MAD2A is a protein of the mitotic spindle assembly checkpoint. The site addressed here comprised an exposed stretch of its β-sheet, the adjoining loops and a neighbouring helix, and the binder was an 82-residue miniprotein with an N-terminal strand and three helices. Structures and binding outcomes alike were computed, and nothing was measured.

Target sequence: MAQQLAREQGITLRGSAEIVAEFFSFGINSILYQRGIYPSETFTRVQKYGLTLLTTTDPELIKYLNNVVEQLKEWLYKCSVQKLVVVISNIESGEVLERWQFDIECDKTAKEEGVRREKSQKAIQDEIRSVIRQITATVTFLPLLEVSCSFDLLIYTDKDLVVPEKWEESGPQFITNCEEVRLRSFTTTIHKVNSMVAYKTPVND

Starting binder sequence: GEERYLSPLPDADGLFKRILELMEDGETLEDFVKRIFRAQRERGASDEQIKYQIRIFKRLARYLNDEDVERLLDRVEEEIEQ

Computed backbone of the complex, before any changes:
């Protein structure tokens, strides 16, 4: 009894990193599905966070996202990542049309041995469910992507990290003339994720 | 600042398939890349945007072993660096 209750309420730095990386896996899949970056028939239904979500079945995209998720767990554990950005661009023009930004705060005091923070798995999952539902709702207000788009991931990290083999340095890829929508946040008590999306607006005379 | 942006290298195969759908009849990959950079210059794309596009196309050119496209990209990059 006491051990089970403590485990249900205790969050470690490693556990928090795994929860946040898992959120990004499902969040990126949701964005790619809902924005039509990949064909909808290549996604399959899964139950997660009390929702029916879509995840890719494309082997190459799975391999790409698995590489990102595994690396992200390590950086989250080290508190060495400050932002994850999904960039959606017009392939033909190179123009950035939409930019999802997830700011990540880390409580570095959790790096001390034996630290556990009190928050239930259910409470964390409820907050994540709210953010994912808001991503879905927000998509309905975004301009249609009427051109062939590609996506890229940008991760804002400490400079002293060794660049992994399948990674390279990049820039921020900000949008000129954009509108911004802030979404809800979630926290594990160790990591906090603040979400927003920016999208290109037409230039008016 | 002691932070920086890192980007995972995507699988070039998926990008190439999408580019094939956008290429016009008789257009080579080199022609397509030239067309894209011409369009970016006409729209006033920043040096940073053009450099980002160069990195994406270099991954593709290396995947395809297309030396003509690599040389084109090196020339575009040199013009920006002036």
């Amino acid at each position: 009894m006491a051990q089970q209750l403590a485990r249900e309420q205790g969050i470690t730095l490693r556990g928090s990193a795994e929860i946040v990386a898992e959120f990004f896996s499902f969040g990126i899949n949701s964005i790619l599905y809902q924005r039509g970056i990949y064909p909808s028939e290549t996604f399959t239904r899964v139950q997660k966070y009390g929702l029916t979500l879509l995840t890719t079945t494309d082997p190459e995209l799975i391999k790409y996202l698995n590489n990102v998720v595994e690396q992200l767990k390590e950086w989250l554990y080290k508190c060495s990542v400050q932002k994850l950005v999904v960039v959606i661009s017009n392939i033909e023009s190179g123009e950035v049309l939409e930019r999802w930004q997830f700011d990540i705060e880390c409580d570095k005091t959790a790096k001390e041995e034996g630290v556990r923070r009190e928050k239930s798995q259910k409470a964390i999952q409820d907050e994540i469910r709210s953010v994912i539902r808001q991503i879905t709702a927000t998509v309905t207000f975004l301009p249609l992507l009427e051109v062939s788009c590609s996506f890229d991931l940008l991760i804002y990290t400490d400079k002293d990290l060794v660049v992994p083999e399948k990674w390279e340095e990049s820039g921020p890829q900000f949008i000129t003339n954009c509108e911004e929508v802030r979404l809800r946040s979630f926290t594990t008590t160790i990591h906090k994720v603040n979400s927003m999306v920016a999208y290109k607006t037409p230039v008016n005379d | 600042g002691e932070e920086r942006y890192l980007s995972p290298l995507p699988d070039a195969d998926g990008l190439f398939k999408r580019i094939l759908e956008l290429m016009e009849d008789g257009e080579t990959l080199e022609d397509f890349v030239k067309r894209i950079f011409r369009a970016q210059r006409e729209r006033g794309a920043s040096d940073e945007q053009i450099k980002y596009q160069i990195r994406i196309f270099k991954r593709l050119a290396r995947y395809l072993n297309d030396e003509d496209v690599e040389r084109l990209l090196d020339r575009v990059e040199e013009e920006i660096e002036q």

Each mutant was made from, and compared with, the best design so far, termed the reference. Mutations were carried forward only where stated. Mutated positions belong to the binder, and their contact partners to the target.

The first mutant was L6Y+P8L, in the binder's strand. L6 had paired with the I155 backbone and lain against W75, V163, W167 and E169, while P8 contacted Y64, V68, L153 and W167. Against MAD2A, the mutant was predicted to perform better than the starting design and became the reference. The strand shifted register: Y6 paired with S170 and lay along L154, Y156 and P172, and L8 paired with E168. Replacing proline freed a backbone NH for strand pairing, which may have helped, although neither mutation was tested alone here.

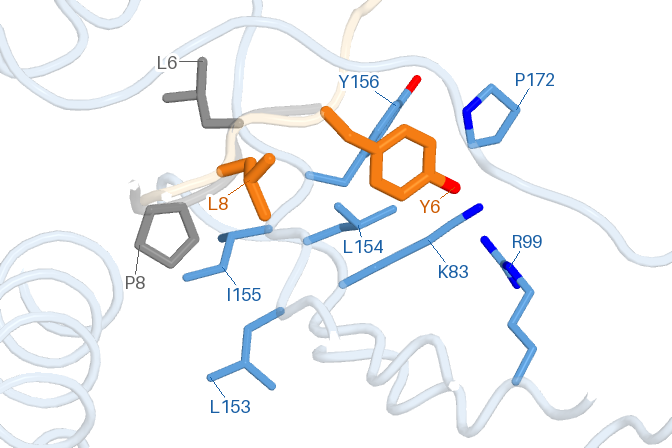
L6Y+P8L near target K83, L154, Y156 and P172, with old side chains gray, new ones orange and target residues blue. These views use one predicted model apiece and draw its polar contacts as dashes; the description keeps to bonds found in a majority of the models.

L9I altered the residue just after the strand, which had contacted Y64, V68, K166 and W167. With this mutation, the reference was expected to remain the better binder. I9 paired with the K166 backbone and touched E168 but left Y64, V68 and W167. Losing that hydrophobic contact may have outweighed the new pairing.

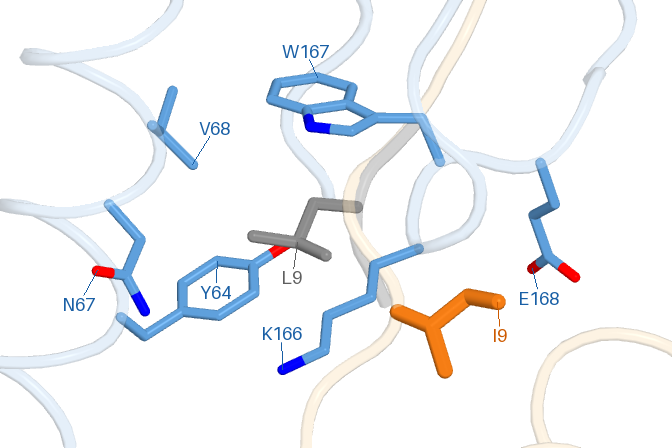
L9I with target Y64, V68, K166, W167 and E168.

R18P+Q40S changed the first two helices. R18 had touched I91 and hydrogen-bonded to the I37 and C149 backbones, and Q40 to the S93 backbone. The mutant probably bound better, according to the prediction, and became the reference. P18 rested on Y38, and S40 bonded to the E92 backbone. Binder Y6 now lay against W167, back in the original strand register. Shorter side chains may have let the helices settle closer, but their contributions could not be separated.

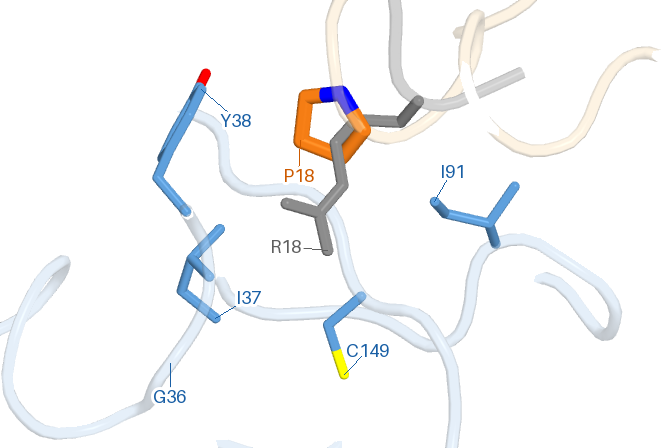
R18P with target I37, Y38, I91 and C149.

Y6L restored the original leucine where tyrosine had paired with I155 and contacted T157, V163, W167, E168 and E169. Predicted affinity fell. L6 kept the pairing and reached W75 but lost T157 and E168, suggesting that the broader aromatic ring covered this surface better.

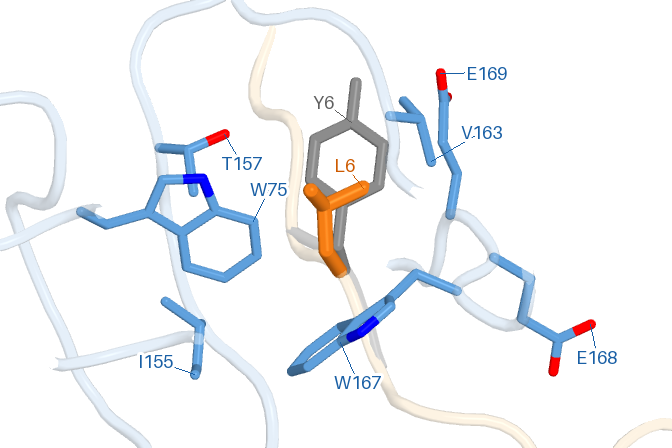
Y6L with target W75, I155, V163, W167 and E168.

Y6T+R43F replaced the same tyrosine and a second-helix arginine that had bonded to the E92 backbone. The mutant performed far worse than the reference in the prediction. T6 still bonded to I155 but packed only against V163, and F43 touched S93 without the hydrogen bond. Either loss could have been responsible.

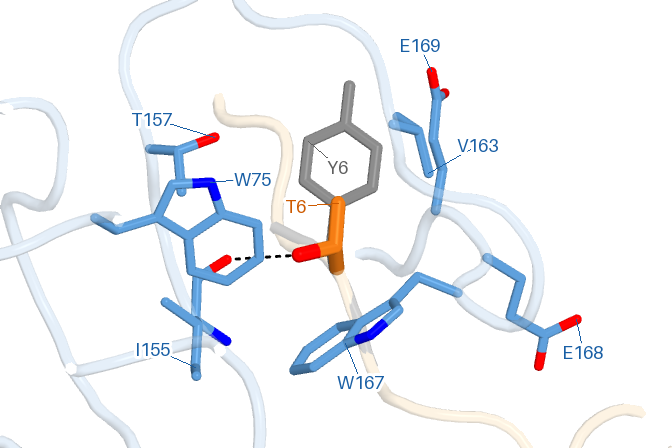
Y6T with target I155, V163, W167 and E169.

S40Y+Q53L changed two residues facing one target loop. S40 had bonded to the E92 backbone, and Q53, in the third helix, to those of I91 and E92. The reference was predicted to be by far the better binder. The mutant could not be placed reliably on the target, so its contacts were unknown. Added bulk at 40 and the loss of a hydrogen-bonding amide at 53 were both plausible causes.

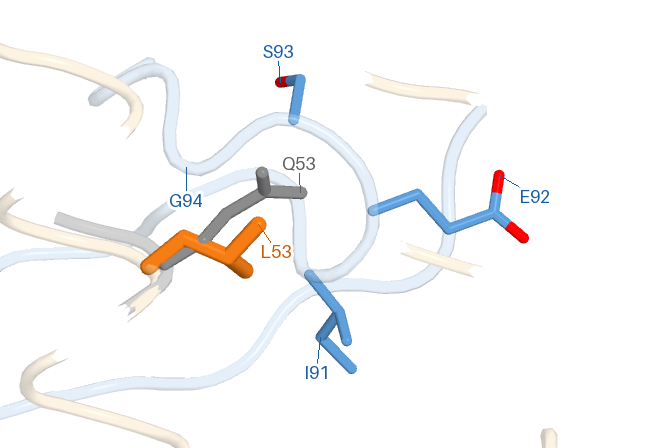
Q53L with target I91, E92, S93 and G94.

L9I was then tested in the current background, where L9 paired with K166 and contacted E168. The modelled mutant probably bound better and became the reference. I9 kept these contacts and added W167, while binder P18 gained S150. Position 9 already occupied this site, so isoleucine apparently refined the fit without giving up Y64 and V68, as it had earlier.

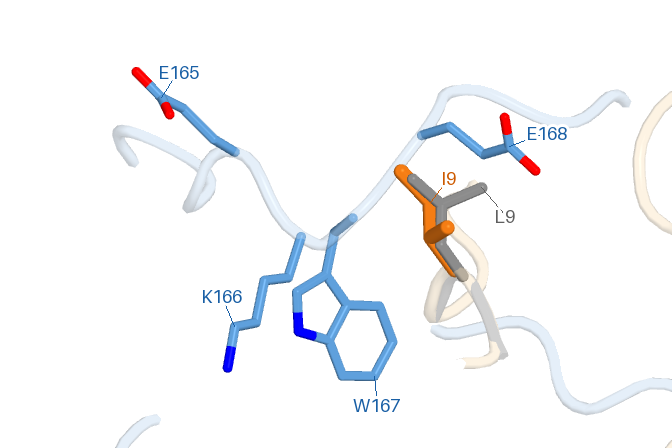
L9I with target K166, W167 and E168.

E3P+Y6L replaced a glutamate that only grazed P172 and the tyrosine lying over V163, W167, E168 and E169. Computed affinity fell. P3 contacted Y156 and K159, while L6 reached W75 and T157 but left both glutamates. The new proline contacts apparently did not make up for the lost ring.

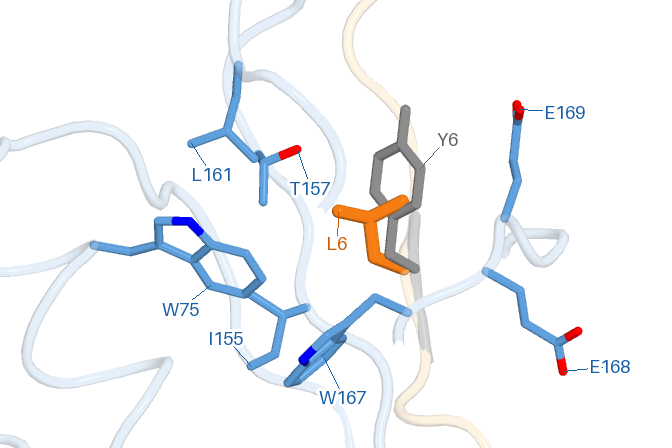
Y6L with target W75, T157, W167, E168 and E169.

Y6L+D11E combined that tyrosine replacement with a longer acid in the following loop, where D11 had formed a salt bridge with K63. Predicted performance was far below the reference. E11 bridged to K166 instead, and L6 again lacked E168. The K63 bridge may have helped position the loop, although D11E was not tested alone.

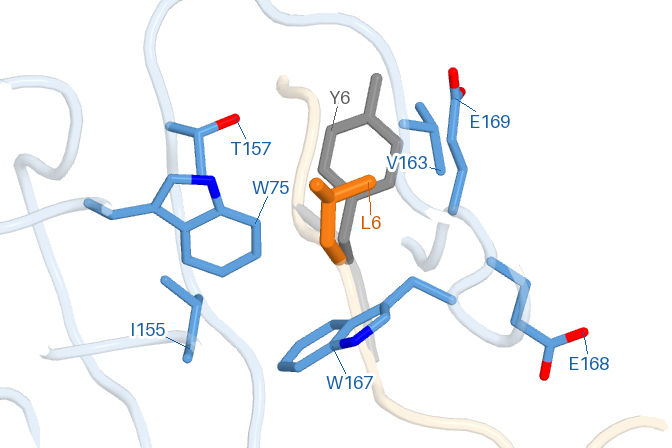
Y6L with target W75, V163, W167 and E168.

Q53Y replaced the glutamine that bonded to the I91 and E92 backbones and touched S93 and G94. The reference was expected to remain much the stronger binder. Y53 kept the I91 bond but lost that to E92, and binder R43 lost its salt bridge with E92. The glutamine amide seemed to match this loop's backbone in a way the ring could not.

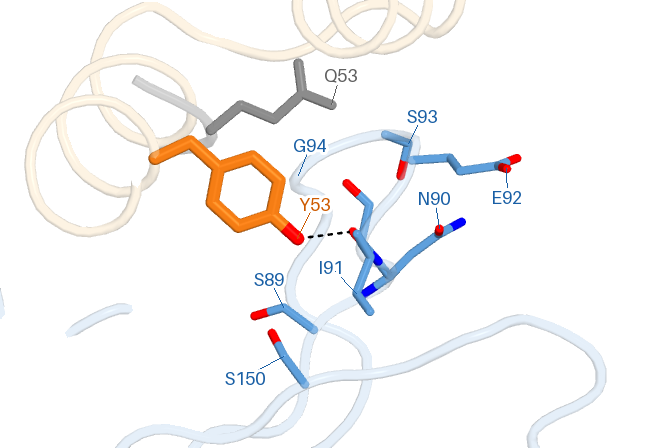
Q53Y with target I91, E92, S93 and G94.

E2R+I56M changed two lightly engaged residues: E2 had no consistent partner, and I56 only brushed S89 and S150. The mutant probably bound worse, judging by the model. R2 formed a salt bridge with E169 and M56 reached I91, while binder R55 lost its hold on E169 and S170. The new contacts may have come at the expense of more useful ones.

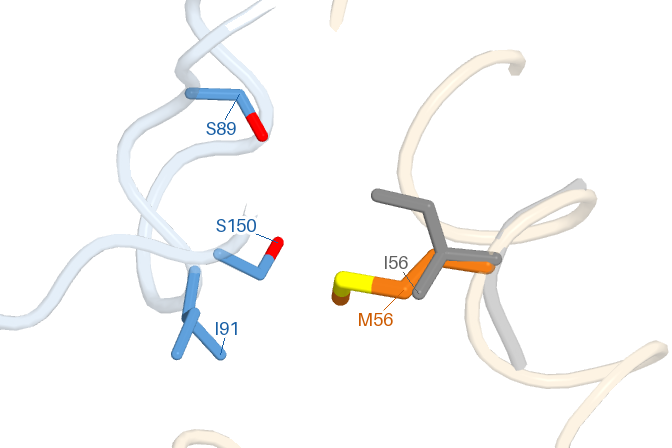
I56M with target S89, I91 and S150.

Y6L+L15Y removed the ring over W167 and introduced one in the first helix, where L15 had contacted Y64 and F151 and made a backbone bond to Y38. Predicted affinity held, and the reference was retained. Y15 preserved those contacts and added a bond to the F151 backbone, which may have offset the reduced contact of L6 with E168.

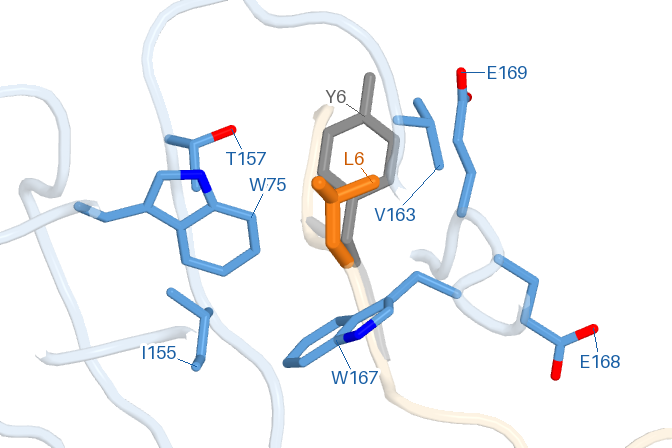
Y6L with target W75, V163, W167 and E168.

A12E+I56M replaced a loop alanine lying against E60, together with the isoleucine near S89 and S150. Against the target, the mutant was computed to perform far worse. M56 again reached I91, E12 contacted E60 and K63, and binder D11 lost its K63 bridge. Repulsion from E60 or competition for K63 could have contributed.

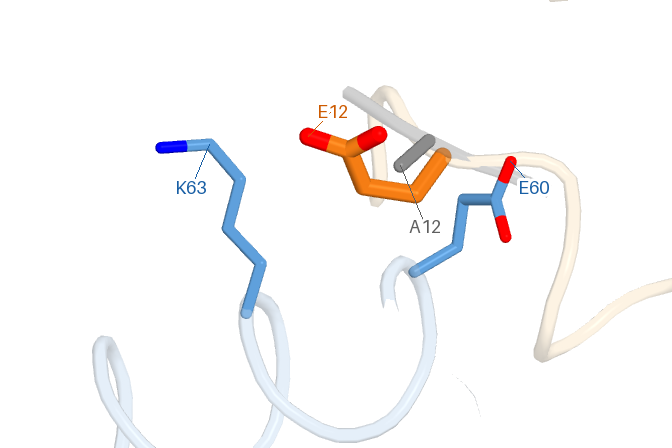
A12E with target E60 and K63.

Y6L was next tested alone in this reference, removing the ring from V163, W167, E168 and E169. The reference was predicted to be the far better binder. L6 again traded E168 for W75, and binder R55 lost its bond to E169. This supported a preference for tyrosine and suggested that L15Y had compensated in the earlier pair, although the contacts did not explain the size of the drop.

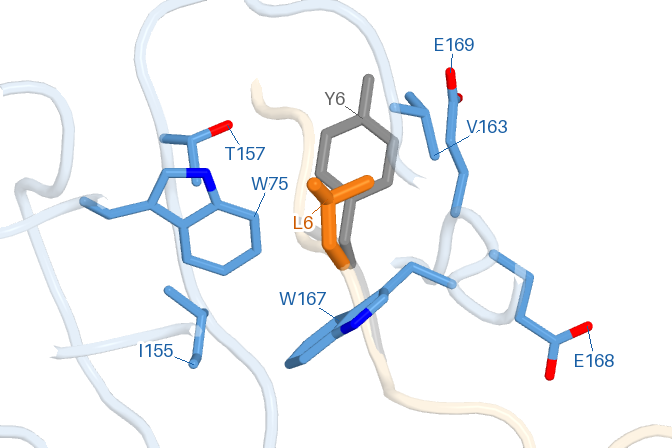
Y6L with target W75, V163, W167, E168 and E169.

L8F+R55N replaced the leucine nestled among Y64, N67, V68, K166 and W167, and a third-helix arginine that bridged to D152 and bonded to the E169 backbone. The modelled mutant probably bound about equally and was not carried forward. F8 packed against the same residues, whereas N55 made no lasting contact. Either both changes were tolerated or a gain at one masked a loss at the other.

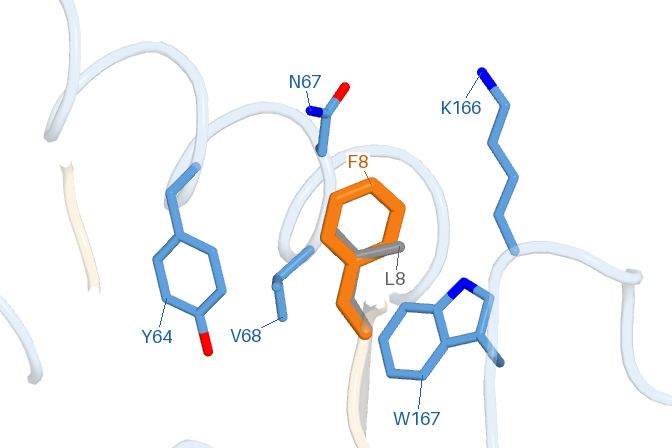
L8F with target Y64, N67, V68, K166 and W167.

Q49E+R59N made the third helix more negative. Q49 had lain against G94 and E95, and R59 had formed salt bridges with D152 and E168. Predicted affinity fell sharply. E49 sat close to the like charge of E95, and N59 kept only a hydrogen bond to E168. Both changes plausibly suited this acidic surface poorly.

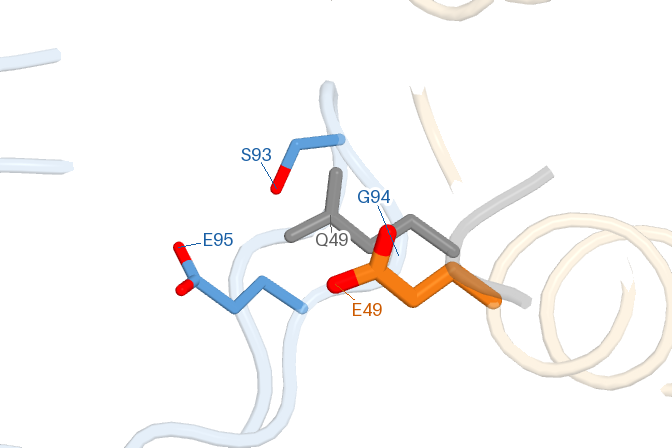
Q49E with target S93, G94 and E95.

L8V+Q53T shortened the leucine between Y64 and W167 and the glutamine bonded to I91 and E92. The mutant was predicted to perform far worse than the reference. V8 lost N67 and K166, and T53 bonded only to the G94 backbone. Both side chains appeared too short, though neither change was isolated.

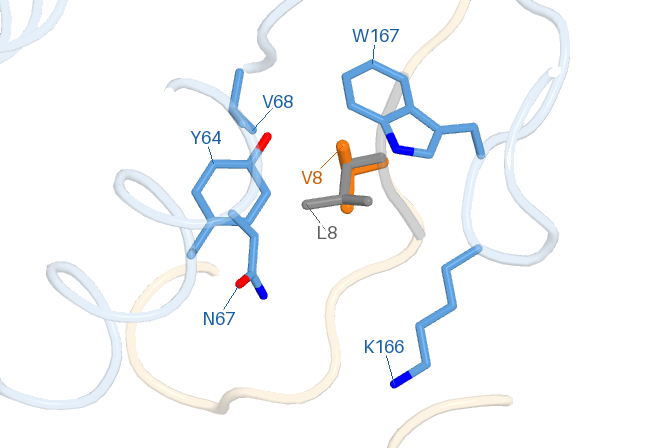
L8V with target Y64, N67, V68, K166 and W167.

I9R+Y52F replaced the isoleucine on K166, W167 and E168, and a third-helix tyrosine contacting S89, V96 and Q173. The reference was expected to bind far better. R9 formed salt bridges with E165 and E168 but left W167, F52 exchanged V96 for G94, and binder R43 and Q53 lost interactions with E92 and I91, respectively. The new, probably exposed, charge pairs apparently failed to compensate.

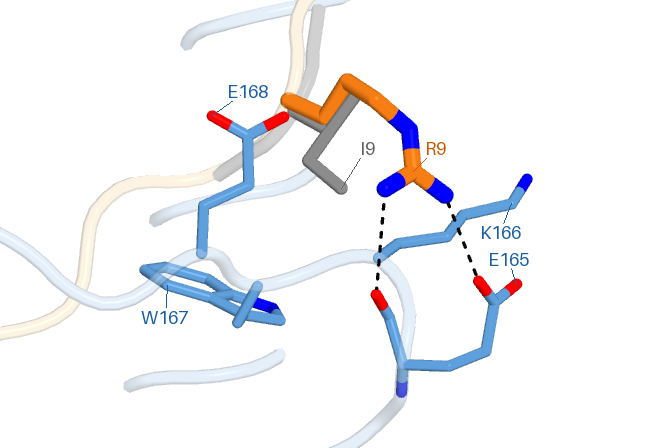
I9R with target E165, K166, W167 and E168.

The best design overall carried L6Y+P8L+L9I+R18P+Q40S. It was predicted to bind far better than the starting design, with a confidently modelled interface.

Final binder sequence: GEERYYSLIPDADGLFKPILELMEDGETLEDFVKRIFRASRERGASDEQIKYQIRIFKRLARYLNDEDVERLLDRVEEEIEQ

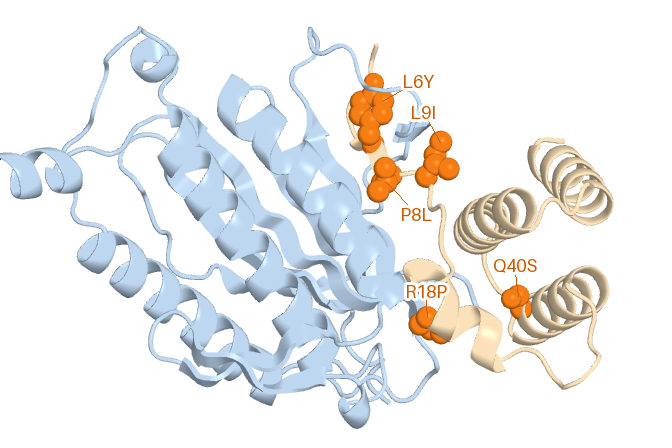
The final complex, with the target pale blue, the binder pale orange and side chains that differ from the start as orange spheres.

Overall, the predictions favored a binder strand paired with the target backbone at I155 and T157 on one side and K166, E168 and S170 on the other. Binder position 6 preferred tyrosine over leucine, position 8 accommodated leucine or phenylalanine between target Y64 and W167, and position 9 favored isoleucine in this register. Binder position 15 accepted leucine or tyrosine against target F151, and compact P18 and S40 were favored as a pair. The target's I91–G94 loop was best served by glutamine at binder position 53. The favored design also matched charges, with binder D11 against target K63, and binder R43 and R59 against target E92 and D152/E168, respectively. The predictions argued against smaller residues at 6 and replacement of Q53. More tentatively, because these changes came in pairs, they disfavored valine at 8, arginine at 9, bulk at 40, methionine at 56, loss of R59 and acids facing target E60 or E95.